The target is a DUF3887 domain-containing protein from Streptomyces, possibly just one domain of it. Its binding site combines a largely hydrophobic helical surface with neighbouring strands and the C-terminal tail, with a few charged side chains among them.

Target sequence: MQQSRDAGHTWQEIGDLLGVTRQAAFQRFGKPTDPRTGEPMDKTVRMADAAARTTEIAAAVLDGRMDEARQSFNAEVLAAFTDEVRLDGLAAVTGLVGAFEGFGEGEPFVRRIGDHTVVDIPLRYEAGEMKARVAFDADEKVAGLVVLPPETP

The starting design was an 81-residue minibinder with a helix, four strands and a long C-terminal loop.

Starting binder sequence: SLLDEVLELVRKNREDEFVFELRDDDGTPYTVVVYVVRFRGIIFIVFQYYDPDGDQFAETVYAYDDDDGRPVRFFPDNPFR

A model of the two together, with the target as the first chain:
Amino acid sequence: MQQSRDAGHTWQEIGDLLGVTRQAAFQRFGKPTDPRTGEPMDKTVRMADAAARTTEIAAAVLDGRMDEARQSFNAEVLAAFTDEVRLDGLAAVTGLVGAFEGFGEGEPFVRRIGDHTVVDIPLRYEAGEMKARVAFDADEKVAGLVVLPPETP
Amino acid sequence: SLLDEVLELVRKNREDEFVFELRDDDGTPYTVVVYVVRFRGIIFIVFQYYDPDGDQFAETVYAYDDDDGRPVRFFPDNPFR
């Protein structure tokens, strides 16, 4: 959280917003377009190798090569992504879909969120497909890493 | 917190999408779109934050065990929260 965005709202505000928010979500803001080309503005990726680095980092984490993976982590992720967090996460994913089998066949999806570059890559497991979502900050360090169901927006 | 309030709504409501129009401490408006993905006994909750121009500027992801509500820890938080 960059600031106190959660501050100041109440259950009454949430209840009032639910009806409006369903309507607002149906009428969500469209993606901005590049005025020069008319294409959607995914904000051009400054990190040309983001997809390749995501695959390498995810492989390192999944294989337990953490000395390699940590070289790409920013300070916040270094402090948060302890061996315990990793082992808990691996156990949770194994409980959902079984053993990791490798990367799936779909193309990486690369986009900008704020000043971060965010990459989704497919993961294949024994009992289903998942995806890794990795966020790189403006210094091209990993600022977030999660494993999600493939249909997650 | 917004997360605690969303968790109560998710428990009471089978809907998988919510939208909140909020303001930060400076009065600047922002929109939070919340997606709920139920997958094999886990609830994944994605918060997407949008500025008034419609640009996503942040995202956070939480996961909880659907049966006992315990957090599922297999990732660090997104720093945009």

Every structure and binding verdict here came from computation, with no experimental measurement behind it. Each round changed the best design so far, the baseline, and only changes that improved on it were carried forward.

## Round 1: E5L, Y35W, I42Y, P79L

In the binder, Y35 lay against target P153 and I42 against target L96, while P79 grazed target A143 and G144. E5 had no stable partner. Scored against the baseline, the variant was predicted to bind about equally well, and was set aside.

L79 packed against target R133, A135 and G144 and made a backbone hydrogen bond to G144. W35 added target R22, and Y42 kept its partner. Losses elsewhere, including binder R40's hydrogen bond to target L96, may have cancelled these gains.

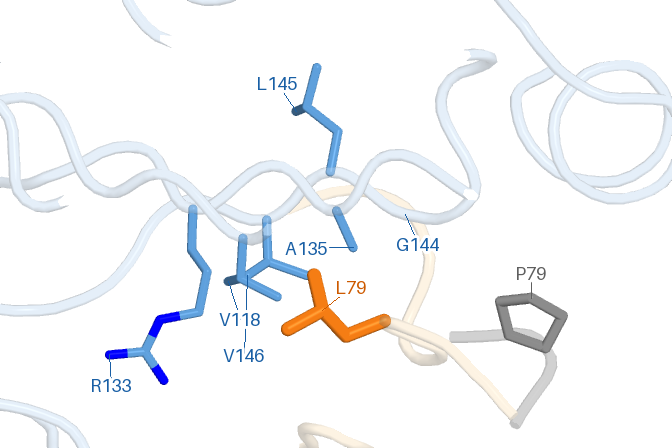
P79L near target R133, A135 and G144, with the old binder laid onto the new pose, the old side chain gray, the new one orange and target residues blue. The close-ups each come from a single predicted structure, whose polar contacts are dashed; the discussion ignores those that don't recur across predictions.

## Round 2: E15D, E21K, L22I, A58G

Of these binder residues, only A58 on strand 4 reached the target, brushing its I113. Versus the baseline, the variant was predicted to bind far worse. It could not be placed on the target reliably, so there were no contacts to explain the drop or single out a change.

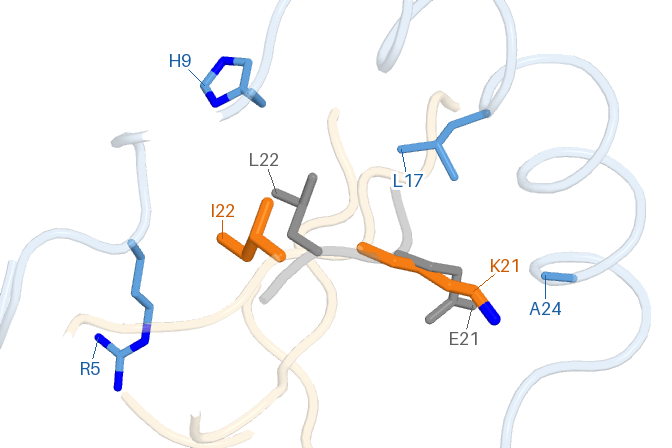
L22I and E21K near target R5, H9, L17 and A24, with the variant laid onto the earlier pose.

## Round 3: F20M, D24L

On binder strand 1, F20 skimmed target L18 and D24 had no lasting contact. These changes made no real difference to modelled binding. M20 found target W11 and L24 found target R22, which suggested that extra packing on the target's N-terminal region was worth little.

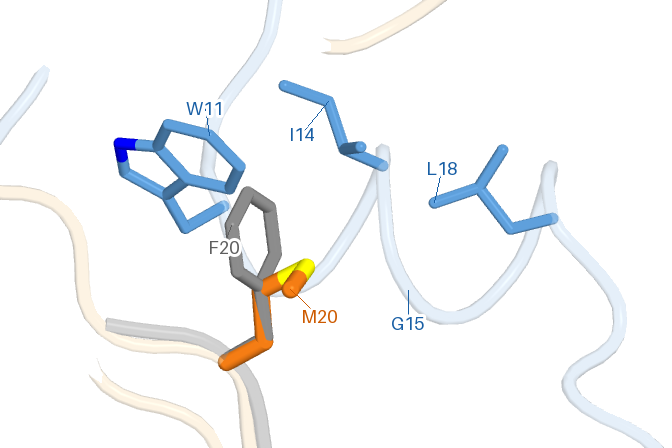
F20M near target W11, I14 and L18, with the old binder laid onto the new pose.

## Round 4: E15S, F39Y

Binder F39, on strand 2, sat among target L96, V97, M130 and P149, while loop residue E15 had no steady partner. On this prediction, the pair would leave binding much the same. Y39 kept all four contacts, so the patch seemed to accept either ring without rewarding the hydroxyl.

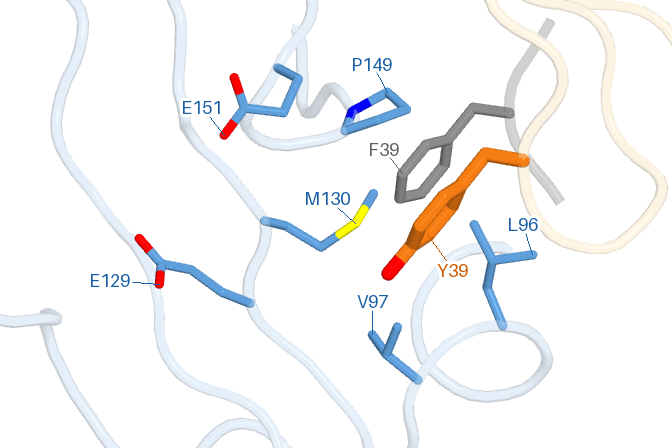
F39Y among target L96, V97, M130 and P149.

## Round 5: A58G

This time the binder's A58, with its slight contact to target I113, was changed alone. The variant's computed binding was worse than the baseline's.

The pose moved, and neighbouring E59 lost both its salt bridge to target R133 and its packing against target I113. Glycine is a poor strand former and may have loosened strand 4. It could also have contributed to the larger drop in round 2.

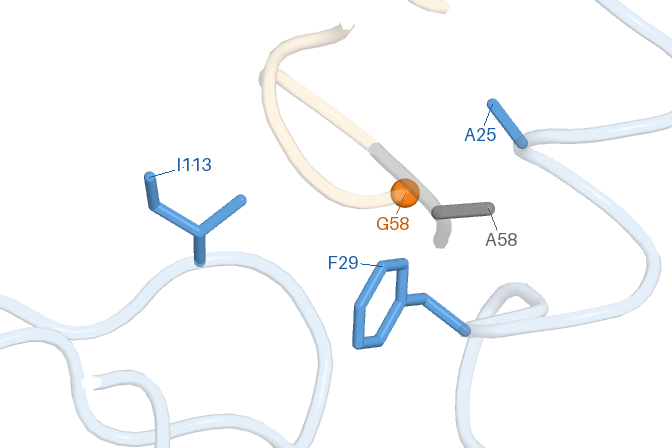
A58G near target A25, F29 and I113.

## Round 6: Y35H, D77L

Binder Y35 rested on target P153, and D77, in the C-terminal loop, only just reached target G144. Versus the baseline, this pair was predicted to bind better, and both changes were carried forward.

H35 kept the proline contact, while L77 packed against target V77 and F81. Binder P79 also gained packing on target A135 and a hydrogen bond to target H116. Replacing a carboxylate beside a hydrophobic surface was the likelier cause, though this round did not separate the two changes.

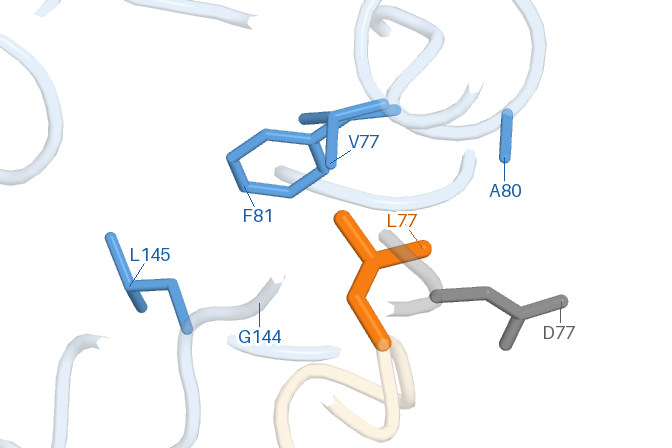
D77L beside target V77, A80 and F81.

## Round 7: E5M

E5, on the binder's helix, had no persistent target contact. Methionine there left predicted binding essentially unchanged. M5 found no partner either, so its hydrophobic side chain presumably had nothing to bury against.

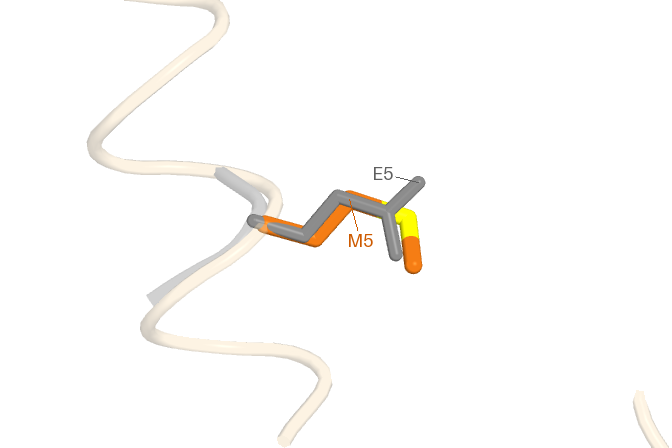
E5M, with the old binder laid onto the new pose and no target residue close enough to draw.

## Round 8: E17Y, Y30L, D51Y, R81L

Binder D51 grazed target F29 and R81 grazed target E76, while E17 and Y30 had no stable contacts. On this prediction, the four changes would make binding about the same.

Y17 reached target Q2, L30 target W11, and L81 target L18 and G19, but binder P79 lost its hydrogen bond to target H116. Again, contacts with the target's N-terminal region brought no apparent net benefit.

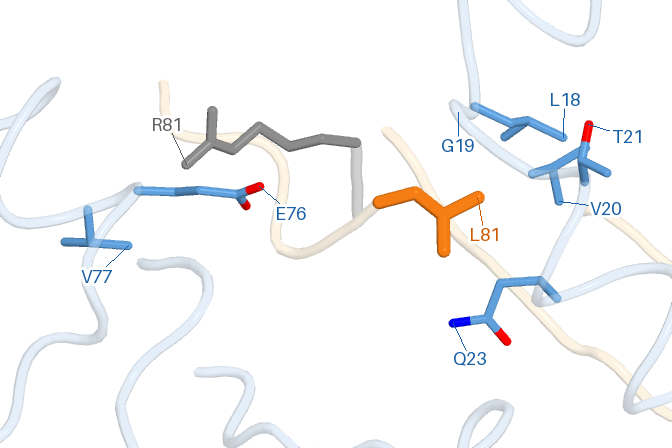
R81L near target L18, G19 and E76.

## Round 9: E21D, V37P, F74M, L77V

Binder V37 lay along target P149, E151 and T152; F74 covered target A92, V93, L96 and V147; and L77 met target V77 and F81. E21 had no regular partner. Compared with the baseline, the variant's modelled binding was roughly equivalent.

P37, M74 and V77 each packed against less of the target than their predecessors. However, binder V77 formed a backbone hydrogen bond with target L145, and binder Q48 bonded to the backbone of target P153, which may have compensated.

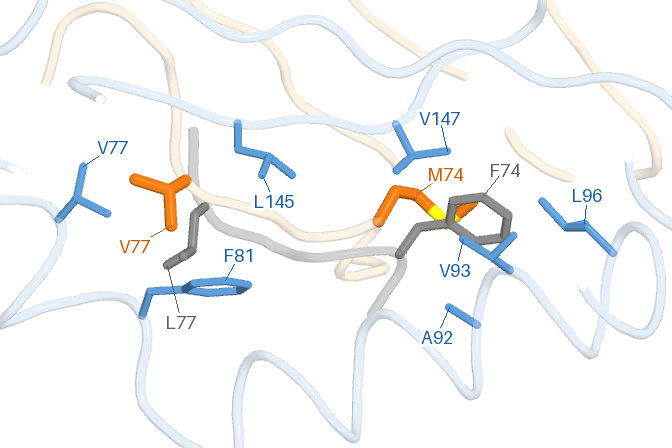
F74M and L77V near target F81, A92, L96 and L145.

## Round 10: P76I

P76, in the binder's C-terminal loop, leaned on target V85. Versus the baseline, P76I was predicted to bind better, and it became the new baseline.

I76 packed against target V146, and its neighbour F75 gained a backbone hydrogen bond with target V147. Binder Q48 also bonded to target P153. Proline restricts the backbone, whereas β-branched isoleucine favors an extended one, so the change probably helped this loop pair with the target's strand.

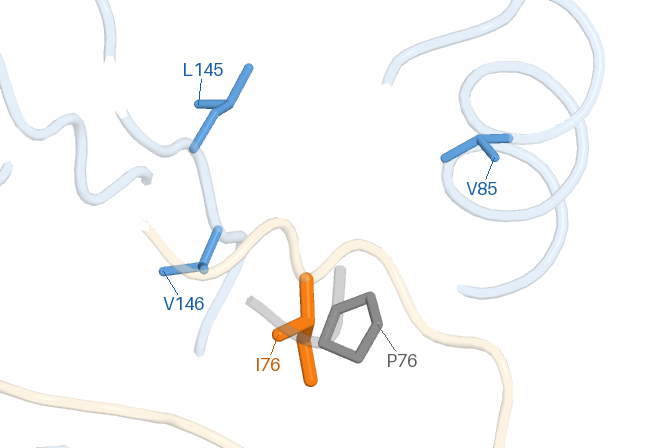
P76I beside target V85, L145 and V146.

## Round 11: F20Y, E21W, P29W, Y50L

On the binder's strands, F20 touched target I14 and Y50 touched target F29, while E21 and P29 had no steady partners. Together the changes made the binder's predicted binding worse.

Y20 and W21 met target R5 and S4 respectively, and L50 lost contact. Farther away, binder F74 and F75 lost their packing and backbone bond with target V147. The shifted pose seemed to trade strand pairing for less useful contacts, though no single change could be blamed.

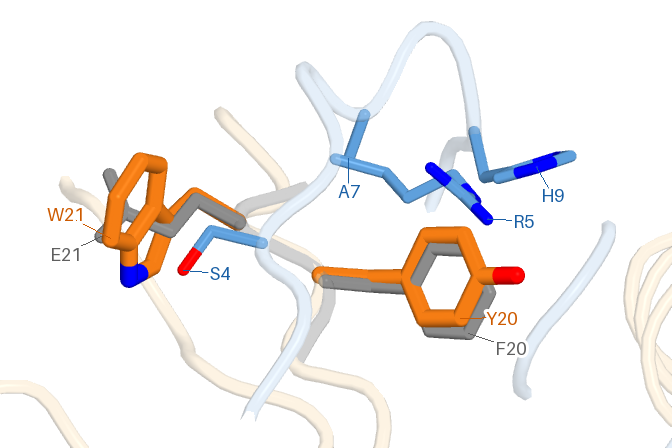
E21W and F20Y near target S4 and R5, with the old binder laid onto the new pose.

## Round 12: F18Y, F20I, Q56A, I76F

Binder F18 and F20 lay against target W11 and I14, Q56 engaged target I113 and G114, and I76 touched target V146. On this prediction, the set would make binding weaker.

Y18, A56 and F76 kept their partners, and I20 moved to target L18. But binder F75 lost its backbone bond to target V147, and binder R73 its salt bridge to target D88. The bulkier F76 may have displaced the loop, although it was not tested alone.

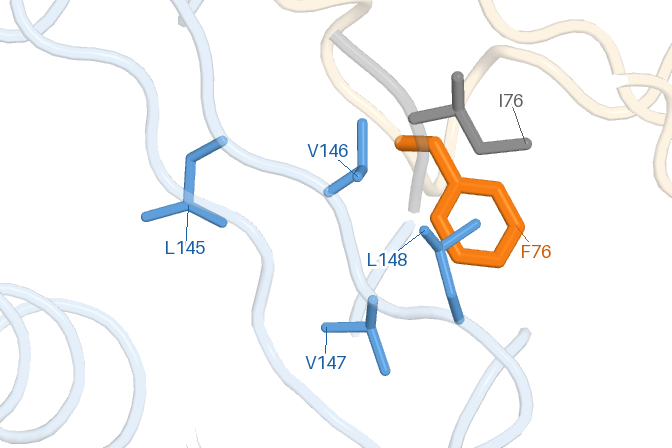
I76F beside target L145, V146, V147 and L148.

## Round 13: P79K

Binder P79 nestled against target A135, A143 and G144. Scored against the baseline, the lysine variant had worse predicted binding.

K79 kept only a glancing contact with target A143. Along the loop, I76 left target V146 and F75 lost its backbone bond to target V147. Leucine had been tolerated here among the round 1 changes, so a charge on this small nonpolar patch was a likelier problem than the loss of proline.

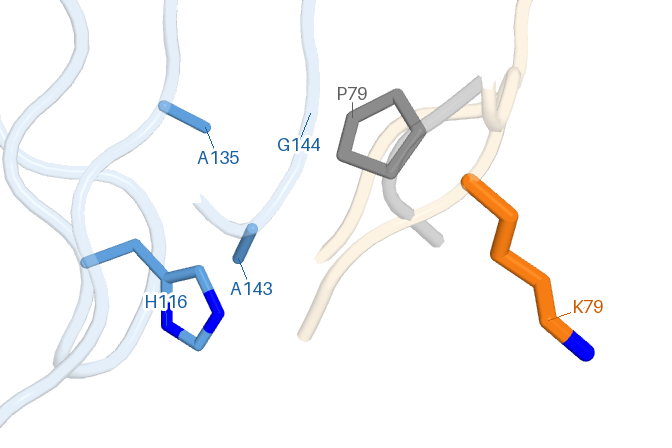
P79K near target H116, A135, A143 and G144.

## Round 14: E5R, F18Y, G69L, L77I

Binder L77 packed against target V77 and F81 and by now had a backbone bond to target L145. F18 touched target W11, E5 grazed target I14, and G69 had no stable contact. Versus the baseline, the variant was predicted to bind better, and all four changes were kept.

I77 retained target F81 and the backbone bond, R5 brushed target E13, and Y18 and L69 had no steady partners. The contacts did not explain the improvement.

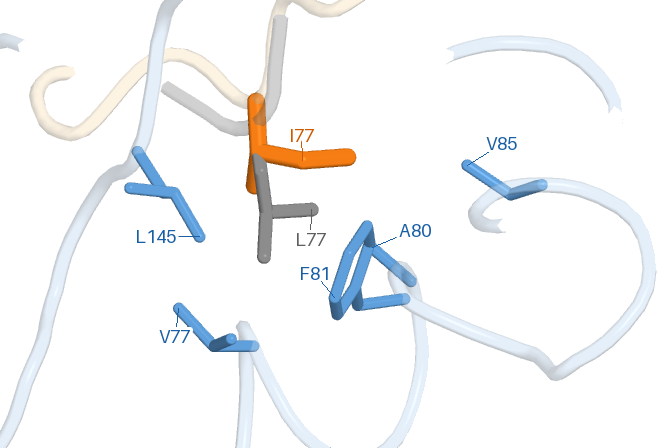
L77I beside target V77, F81 and L145.

## Round 15: D51L

D51 sat in a binder loop with no lasting hold on the target. Leucine made the binder neither better nor worse in computed binding. L51 also lacked a partner, so the charge at this position probably mattered little to the interface.

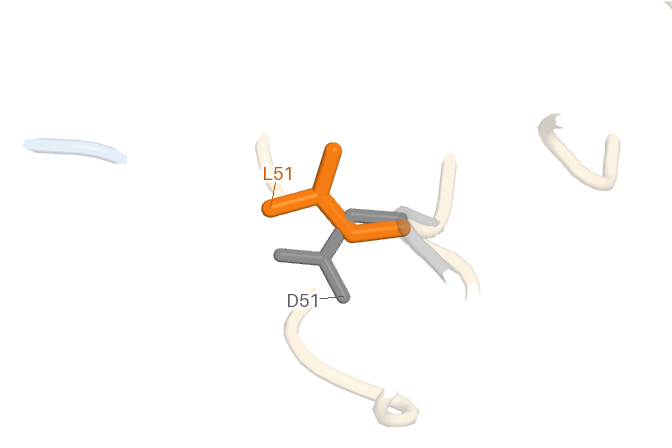
D51L, with the old binder laid onto the new pose and no target residue near enough to show.

## Round 16: L22D

L22, on binder strand 1, rested against target E13. On this prediction, aspartate would leave binding about where it was. D22 gave up that contact, while binder F80 picked up target V20. The leucine's contact was apparently dispensable or easily offset.

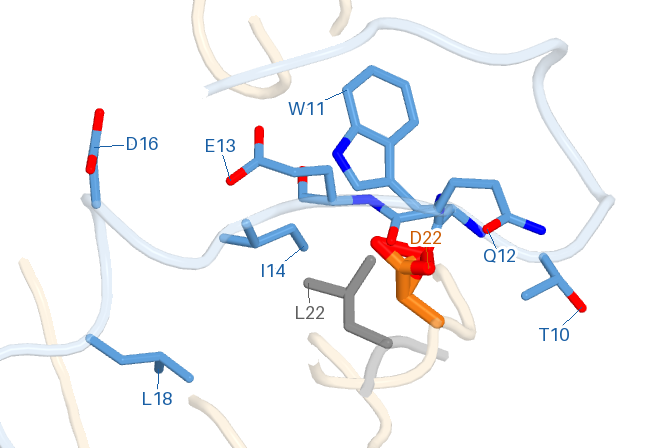
L22D near target Q12, E13 and I14.

## Round 17: R5E, D16P

Binder R5 only skimmed target E13, and loop residue D16 had no consistent contact. Set against the baseline, the variant's predicted binding was about equivalent. Neither new residue engaged the target steadily. Since this restored glutamate at position 5, the arginine was unlikely to have driven the gain in round 14.

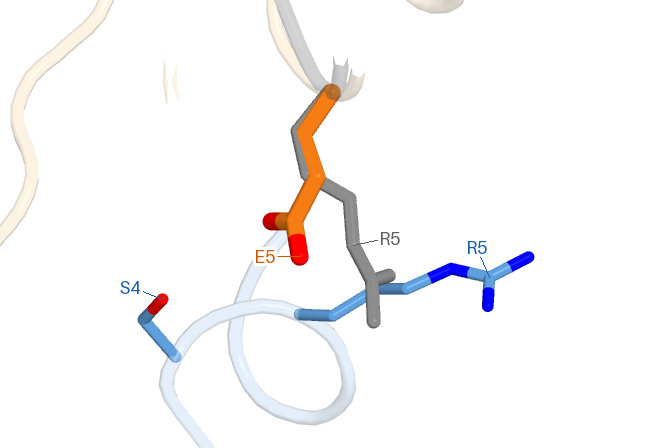
R5E near target S4 and R5, with the old binder laid onto the new pose.

## Round 18: F74M

Binder F74 spanned target A92, V93, L96, M130 and V147. Versus the baseline, F74M was predicted to bind about equally well. M74 kept only target A92 and L96, while binder F44 regained target L148. As in round 9, a flexible hydrophobic side chain seemed an adequate substitute for the ring.

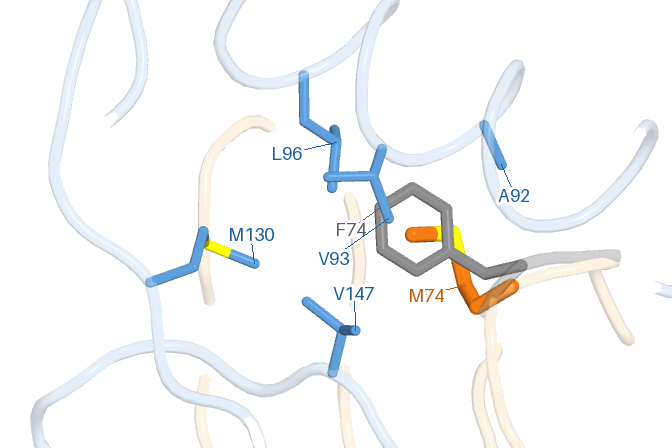
F74M among target A92, V93, L96, M130 and V147.

## Round 19: I77D

Binder I77 packed against target F81 and paired its backbone with target L145. Restoring the original aspartate made predicted binding worse.

D77 held neither contact, and binder Q48 lost its hydrogen bond to target P153. The cost of burying a carboxylate probably kept this part of the loop off the surface. This isolated change supported the reading of round 6, that position 77 favors an aliphatic side chain.

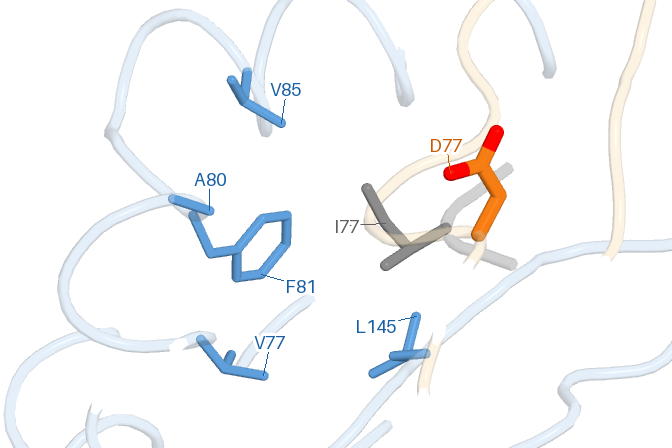
I77D near target V77, F81 and L145.

## The final design

The best design was the one from round 14, with predicted binding far better than the start's. It differed from the start by E5R, F18Y, Y35H, G69L, P76I and D77I.

Final binder sequence: SLLDRVLELVRKNREDEYVFELRDDDGTPYTVVVHVVRFRGIIFIVFQYYDPDGDQFAETVYAYDDDDLRPVRFFIINPFR

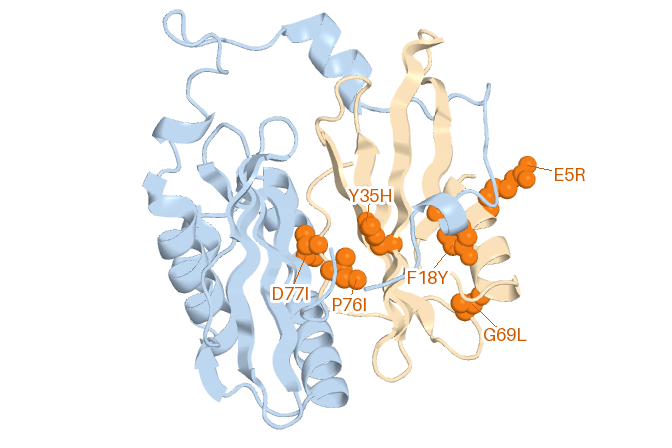
The final complex, with the target pale blue, the binder pale orange and side chains that differ from the start as orange spheres.

## What this target wants

The predictions favored a hydrophobic C-terminal binder segment that paired its backbone with target L145 and V147. Position 74 accepted phenylalanine or methionine against target A92 and L96, and F75, never varied, lay among target V61, F81, L90, L145 and V147. Isoleucine beat proline at 76. Position 77 suited isoleucine, leucine or valine, and 79 suited a nonpolar residue such as proline beside target A135 and G144.

On and around the binder's sheet, either phenylalanine or tyrosine at 39 covered target L96, V97, M130 and P149, while H35, V37 and F44 lined the target's tail. Polar contacts completed the interface: binder R40, Q48 and Q56 bonded to target backbone, and binder E59 and R73 formed salt bridges with target R133 and D88.

The predictions disfavored aspartate at 77, lysine at 79 and glycine at 58, and every variant that lost the backbone bond between binder F75 and target V147 fared worse. Extra contacts with the target's N-terminal region brought no clear gain in predicted binding.